# Fitting a nanobody to the surface of MazF

The surface this nanobody covers on MazF, an mRNA interferase from Clostridia, is made of a strand, a neighbouring helical stretch and the loops around them. Each trial below makes one or two replacements in the template, the best design so far, and is judged against it. Both the structures and the binding changes are computed, with nothing measured.

MazF sequence: MPAEIPRPGDIYRVSLEGTGHILRGPHYAVVVSDEPFNYLSTVVIVPLSTGARPATFRPELTFHGKVTRALPDQIRAVDKRRLKDFQGNVASTSFFMALQASLQDLLALN

Starting nanobody: QVQLQESGGGLVQPGGSLRLSCAASGDISSDMAMGWYRQAPGHQRELVAVKESGVIGAYTESVKGRFTISRDNARKMVYLQMNSLKPEDTAVYYCNADRYIVRYGRVYREDYWGQGTQVTVSS

Numbering runs sequentially along each chain and follows no antibody scheme. At the start, the nanobody's CDR3 loop lies along MazF's strand, making backbone hydrogen bonds to T62 and nearby H64. CDR2 meets the target loop holding T56 and P59 and, with framework residue L47, covers the target's helical stretch from S94 to D105.

## Trial 1: V55I and Y100R

Together, V55I and Y100R are predicted to impair binding severely. In the template, binder V55 rests against target T56 and P59, while binder Y100 lies over T93 and S94 and bonds to the backbone of T62. The variant cannot be placed reliably on MazF. Trading an aromatic ring for a flexible, charged chain may be costly, but the larger isoleucine could also contribute.

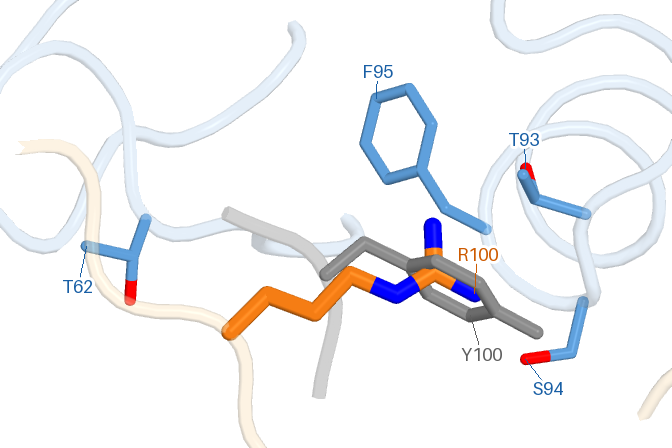
Y100R laid onto the template's pose, with the old side chain gray, the new one orange and target T62, T93, S94 and F95 blue. The close-ups each come from a single predicted structure, whose polar contacts are dashed; the text follows the consensus of the predictions, so the two can differ.

## Trial 2: Y59V and V102L

Y59V with V102L also greatly impairs predicted binding. Binder Y59 only grazes target M97, but V102 nestles among target L61, F63 and Q87 while its backbone bonds to T62 and H64. The variant has no dependable pose. A longer leucine might push those backbones apart, though its effect cannot be separated from that of Y59V.

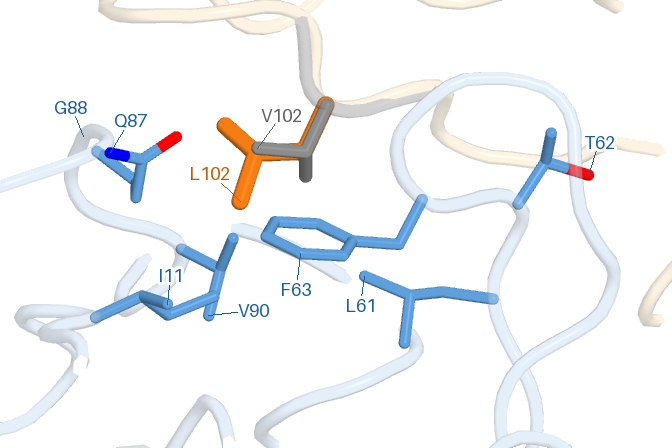
V102L among target residues including L61, T62, F63 and Q87.

## Trial 3: Y104G

The single replacement Y104G is predicted to impair binding sharply. The binder's tyrosine leans on target H64, and with glycine there the nanobody's position becomes uncertain. Glycine removes the ring and frees the backbone, but the contacts do not show whether either explains this template's response.

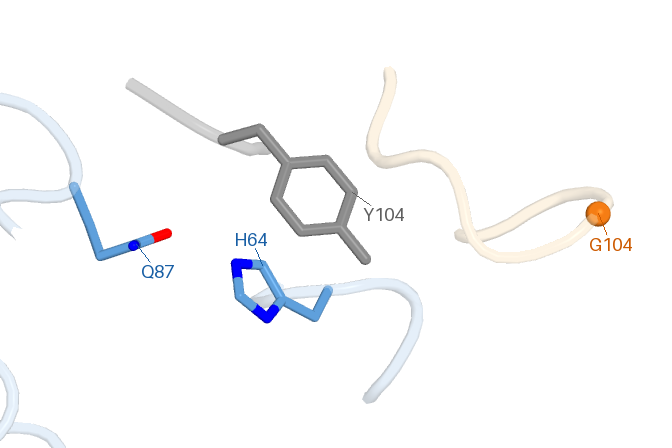
Y104G superimposed on the template's pose, near target H64 and Q87.

## Trial 4: R103D

With R103D, modelled binding is heavily impaired. The replacement reverses a charge in CDR3, and no trustworthy complex emerges. Since the arginine only brushes target H64, its contacts do not explain so large a loss.

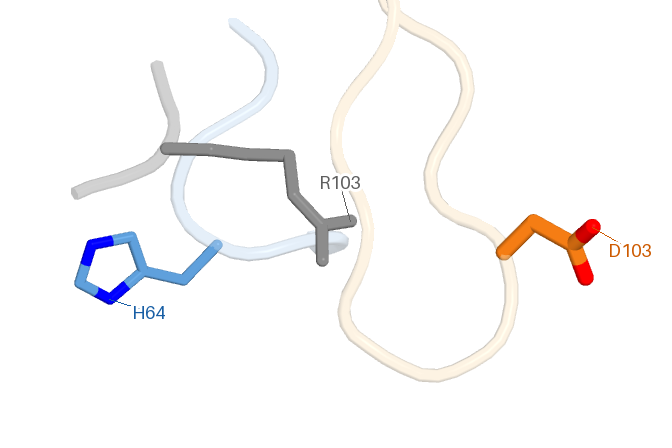
R103D beside target H64, overlaid on the template's pose.

## Trial 5: G57S and Y100P

Combining G57S and Y100P is expected to impair binding greatly. Binder G57 sits just within reach of target A101, and Y100 pairs with the backbone of target T62. Proline lacks an amide hydrogen and fits poorly into paired strands, so it could disrupt that arrangement. The variant gives no reliable pose to check this, and the serine may matter too.

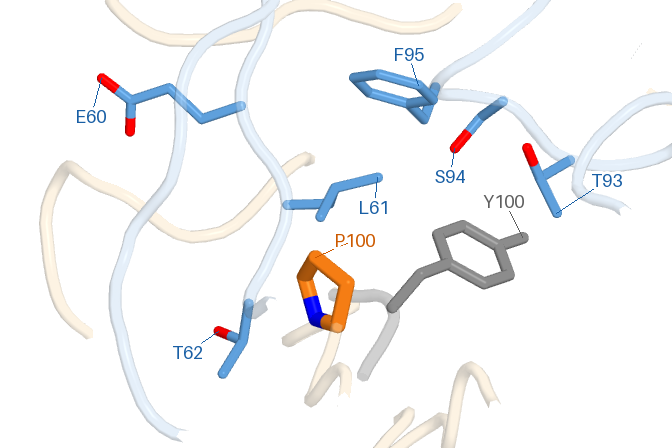
Y100P on the template's pose, with target E60 to T62 and T93 to F95.

## Trial 6: G54S and I101Y

G54S plus I101Y strongly impairs computed binding. In the template, binder G54 makes a backbone hydrogen bond with target T56, and I101 lies against target T62. The new contacts cannot be assigned with confidence. Serine may restrict a turn that glycine allows, or tyrosine may suit the extended CDR3 less well than isoleucine.

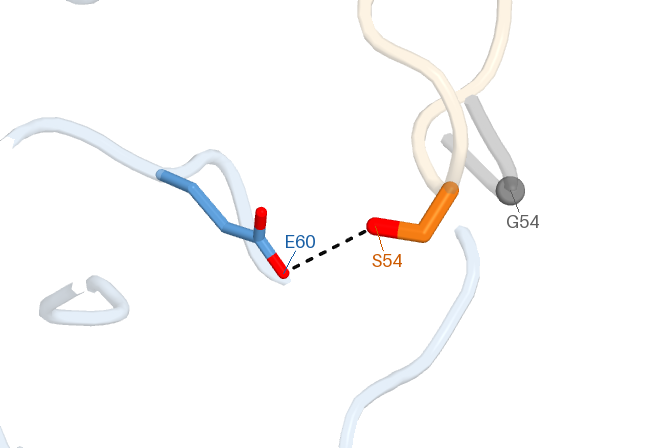
G54S shown with target E60.

## Trial 7: I56Y and Y100Q

The replacements I56Y and Y100Q are predicted to impair binding by a wide margin. Binder I56 bonds to the backbone of target T56 and also touches A101 and D105, a space that may be awkward for a tyrosine ring. Glutamine meanwhile removes the ring covering target T93 and S94. The variant finds no convincing placement, and the starting design remains the template.

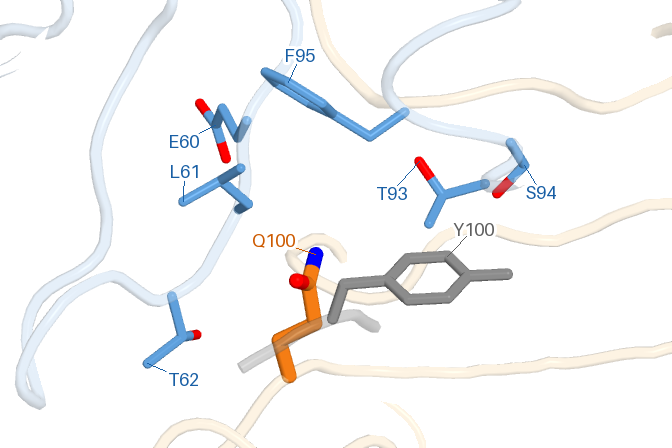
Y100Q laid over the template's pose, near target T62, T93, S94 and F95.

## Trial 8: E52Y and D98E

E52Y and D98E together are predicted to improve binding. Binder E52 touches target P59 and bonds to the backbone of E60, but this puts its negative charge close to that of E60. The neutral Y52 keeps the P59 contact and reaches the helix, resting against target F95 and A98 and hydrogen bonding to the F95 backbone. Binder E98, one carbon longer than the aspartate, turns a faint contact with target S94 into a hydrogen bond.

Relief of repulsion and a closer fit to the helix plausibly outweigh the loss of binder G54's bond to T56 and binder I56's contact with A101. Neither replacement can take sole credit, and both enter the template.

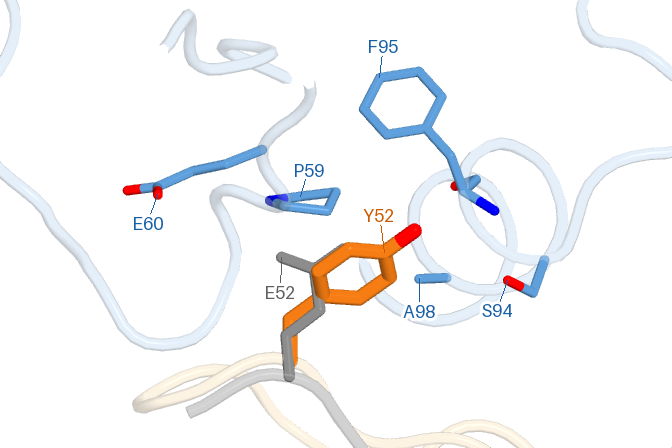
E52Y with target P59, E60, S94, F95 and A98.

## Trial 9: V102F

On its own, V102F drastically impairs predicted binding. Valine fits against target L61, F63 and Q87, whereas the phenylalanine variant has no credible pose. The likely reading, consistent with the earlier leucine, is that a larger side chain cannot fit while the backbone stays bonded to target T62 and H64.

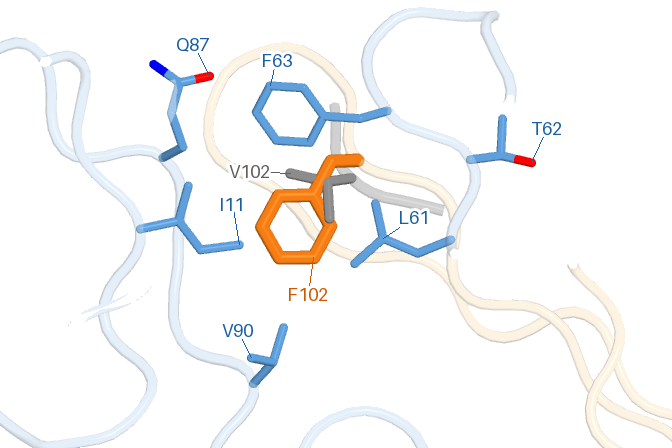
V102F surrounded by target I11, L61, T62, F63, Q87 and V90.

## Trial 10: D31R and G57F

Pairing D31R with G57F is predicted to impair binding severely. In this template, binder D31 touches target E60, L61 and V67 and hydrogen bonds to T62, while G57 skims target A101. Both replacements add considerable bulk, and one reverses a charge. Crowding is a reasonable guess, but the complex is too uncertain to locate it.

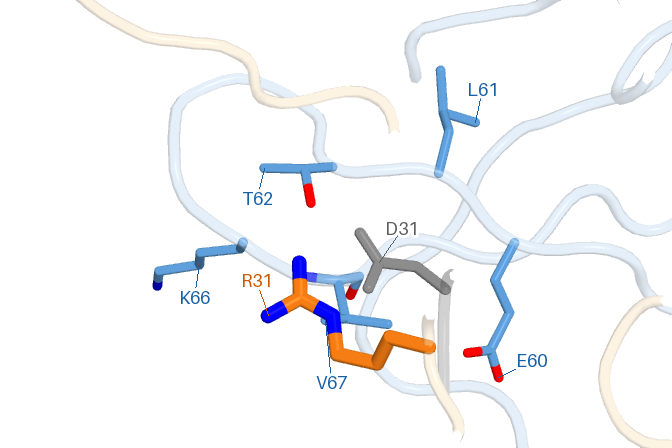
D31R placed on the template's pose, with target E60, L61, T62, K66 and V67.

## Trial 11: R103D

Made on the current template, R103D improves predicted binding and is carried forward. Aspartate, like arginine, only grazes target H64, and binder Y52 loses its contact with target P59, so the contacts offer no clear reason. The same replacement fares very badly in trial 4, before E52Y and D98E are present. Its effect evidently depends on the rest of the binder.

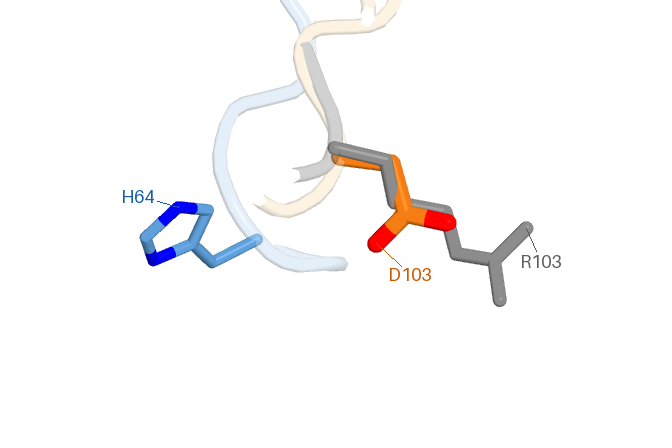
R103D next to target H64.

## Trial 12: Y52W and I101V

Y52W and I101V are expected to impair binding greatly. Tryptophan still lies against target F95 and A98, but lacks tyrosine's hydroxyl and loses the bond to the F95 backbone. Valine preserves the contact with target T62. Elsewhere, binder L47 loses touch with target S94, and the hydrogen bonds from binder I56 to T56 and from Y100 to S94 disappear. These seemingly conservative replacements may shift how the whole nanobody sits.

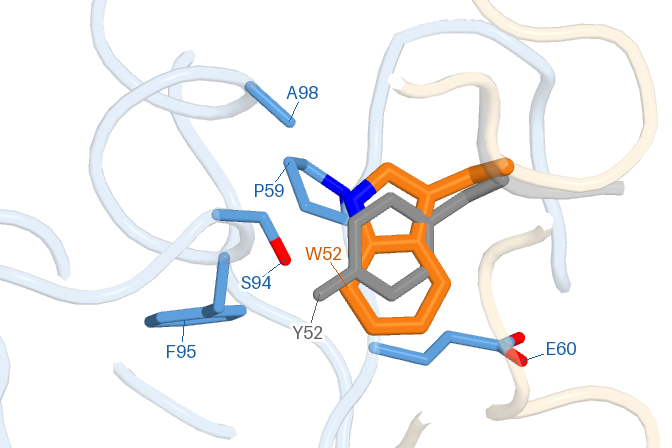
Y52W near target P59, E60, S94, F95 and A98.

## Trial 13: A58Q and Y100Q

With A58Q and Y100Q, computed binding is again strongly impaired. Binder position 58 still touches target M97. Q100 keeps the backbone bond to target T62 and meets L61, T93 and F95, but gives up tyrosine's contact and hydrogen bond with S94. Despite some new contacts elsewhere, binder L47 also leaves S94, and V55 and I56 lose links to target T56. The ring may help seat the nanobody, although A58Q could share responsibility.

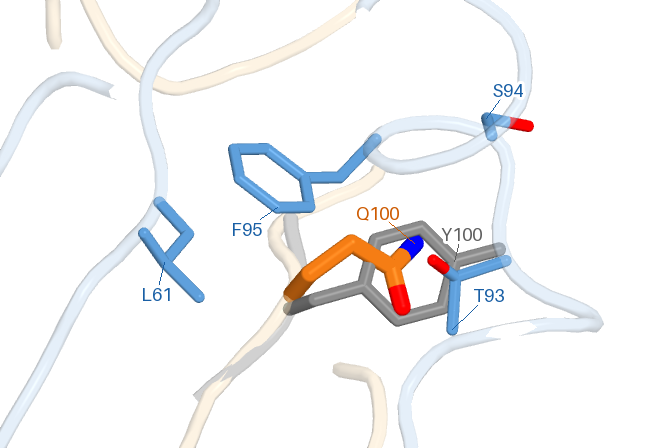
Y100Q with target L61, T93, S94 and F95.

## Trial 14: S30A and D31Y

S30A and D31Y leave predicted binding about the same, so the template stays. Alanine drops the hydrogen bond to target E60, and tyrosine drops the one to T62 while still touching E60 and V67. Binder Y52 gains a bond to target S94 as Y100 loses one, and Y104 gains a bond to target H64. The CDR1 hydrogen bonds seem dispensable, or at least readily offset.

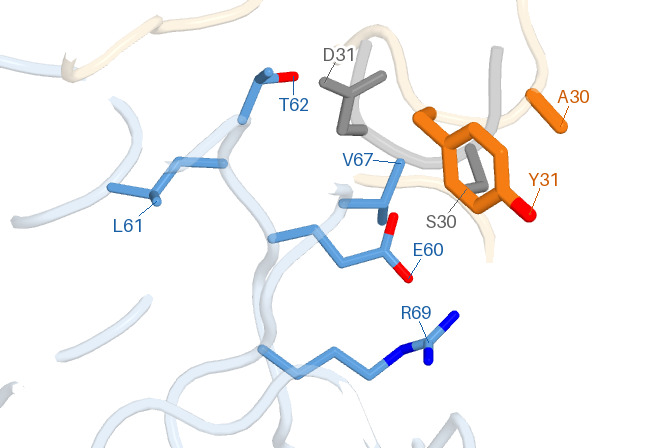
D31Y and S30A beside target E60, L61, T62, V67 and R69.

## Trial 15: D31A and Y104R

The pair D31A and Y104R makes no appreciable difference to modelled binding and is not kept. Alanine retains only faint contact with target E60 and V67, and arginine merely brushes target H64 and Q87. Binder S30 loses its bond to E60, while Y52 gains one to target S94. Neither original side chain appears essential in this template.

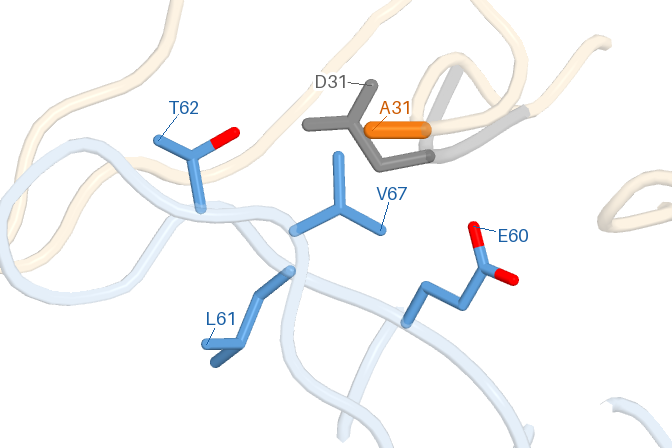
D31A with target E60, L61, T62 and V67.

## Trial 16: S30F and I56N

S30F with I56N is predicted to impair binding. Phenylalanine loses serine's bond to target E60, and neighbouring binder D31 lets go of E60, L61 and T62. N56 keeps the backbone bond to target T56 but no longer touches D105. Because similar CDR1 losses are tolerated in the previous two trials, suspicion falls on losing the hydrophobic isoleucine, though that change is not tested alone.

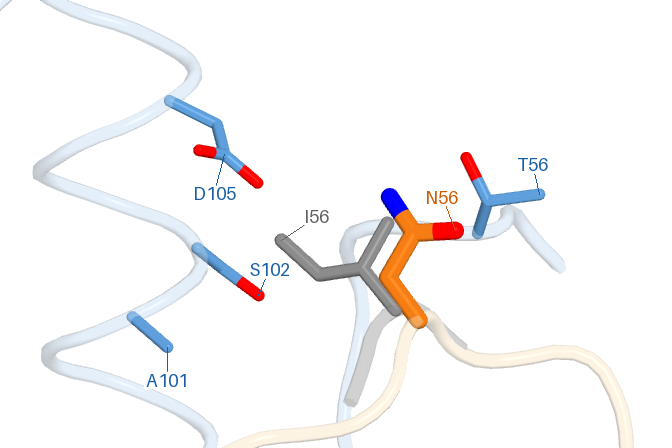
I56N among target T56, A101, S102 and D105.

## Trial 17: D31N and Y104G

D31N and Y104G improve predicted binding, and both join the template. N31 keeps only the contact with target V67, and G104 has no lasting contact with MazF. Binder S30 and G105 lose their bonds to target E60 and Q87, respectively, while Y52 settles against target S94 and bonds to it.

That gain also appears in trials with no improvement, so it is not a sufficient explanation. Removing a negative charge near target E60 may help, or glycine may ease the CDR3 turn. Any such benefit must depend on context, since Y104G alone sharply impairs predicted binding in the starting design.

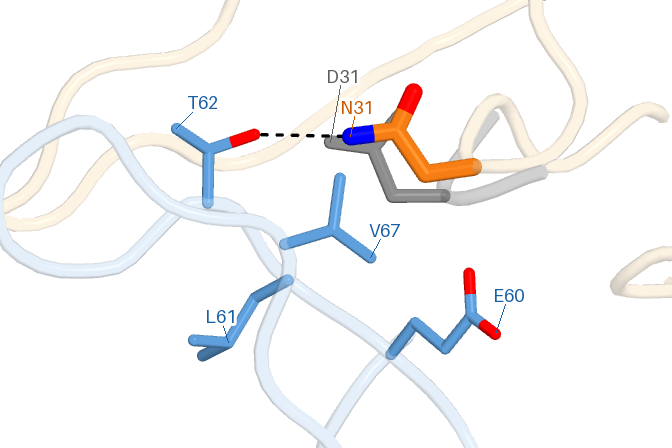
D31N alongside target E60, L61, T62 and V67.

## Trial 18: V107K

V107K is predicted to impair binding severely and is not adopted. Binder V107 rests on target G88 and V90, and the lysine variant cannot be positioned reliably. A long, charged side chain is probably a poor match for this small nonpolar patch.

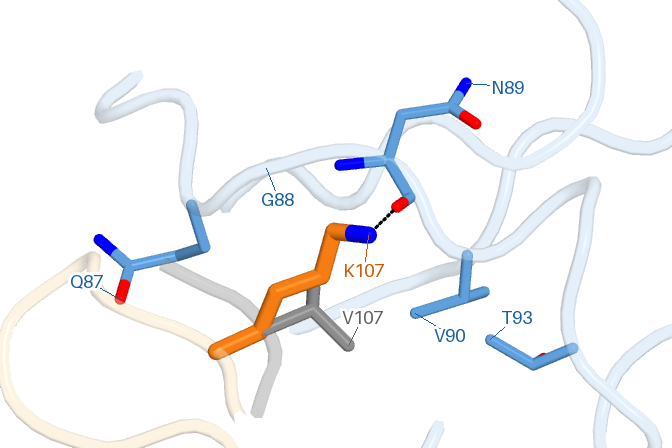
V107K near target Q87, G88, N89, V90 and T93.

## The resulting design: D31N, E52Y, D98E, R103D and Y104G

The best design overall is the template from trial 17. Its predicted binding is far better than that of the start, and its interface is modelled with confidence.

Final nanobody: QVQLQESGGGLVQPGGSLRLSCAASGDISSNMAMGWYRQAPGHQRELVAVKYSGVIGAYTESVKGRFTISRDNARKMVYLQMNSLKPEDTAVYYCNAERYIVDGGRVYREDYWGQGTQVTVSS

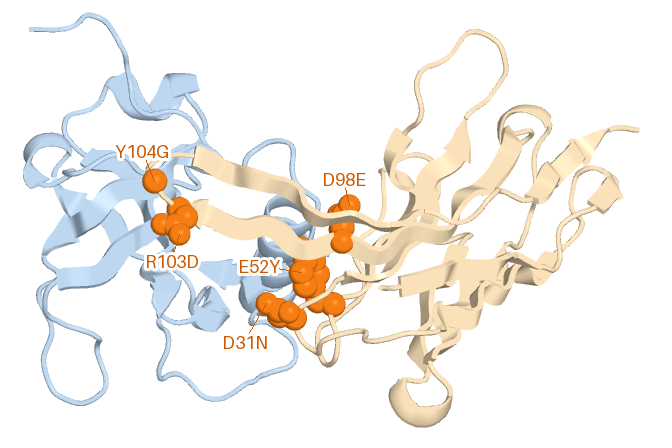
The whole final complex, with MazF pale blue, the nanobody pale orange and the side chains that differ from the start as orange spheres.

## What MazF wants from a binder

The predictions favor a CDR3 whose backbone pairs with target T62 and H64 through binder positions 100 and 102. The clearest side-chain preferences are for compact, nonpolar valines: V102 against target I11, F63 and Q87, and V107 against G88 and V90. Tyrosine appears preferred at binder position 100, over target T93 and S94, although it is only ever replaced alongside another residue.

On the helical side, the favored combination is binder Y52, offering a ring and a hydroxyl to target S94, F95 and A98, with binder E98 reaching S94. Hydrophobic L47, V50, V55, I56 and A58 complete the nanobody's cover of the helix and adjacent loop. Binder positions 30, 31, 103 and 104 are more negotiable, but a replacement there needs judging in each new template.

The predictions argue against extra bulk at binder position 102 and lysine at 107. More tentatively, because the evidence comes from paired replacements, they discourage an acid or tryptophan at 52, and giving up the isoleucine at 56, the glycine at 57 or the tyrosine at 100.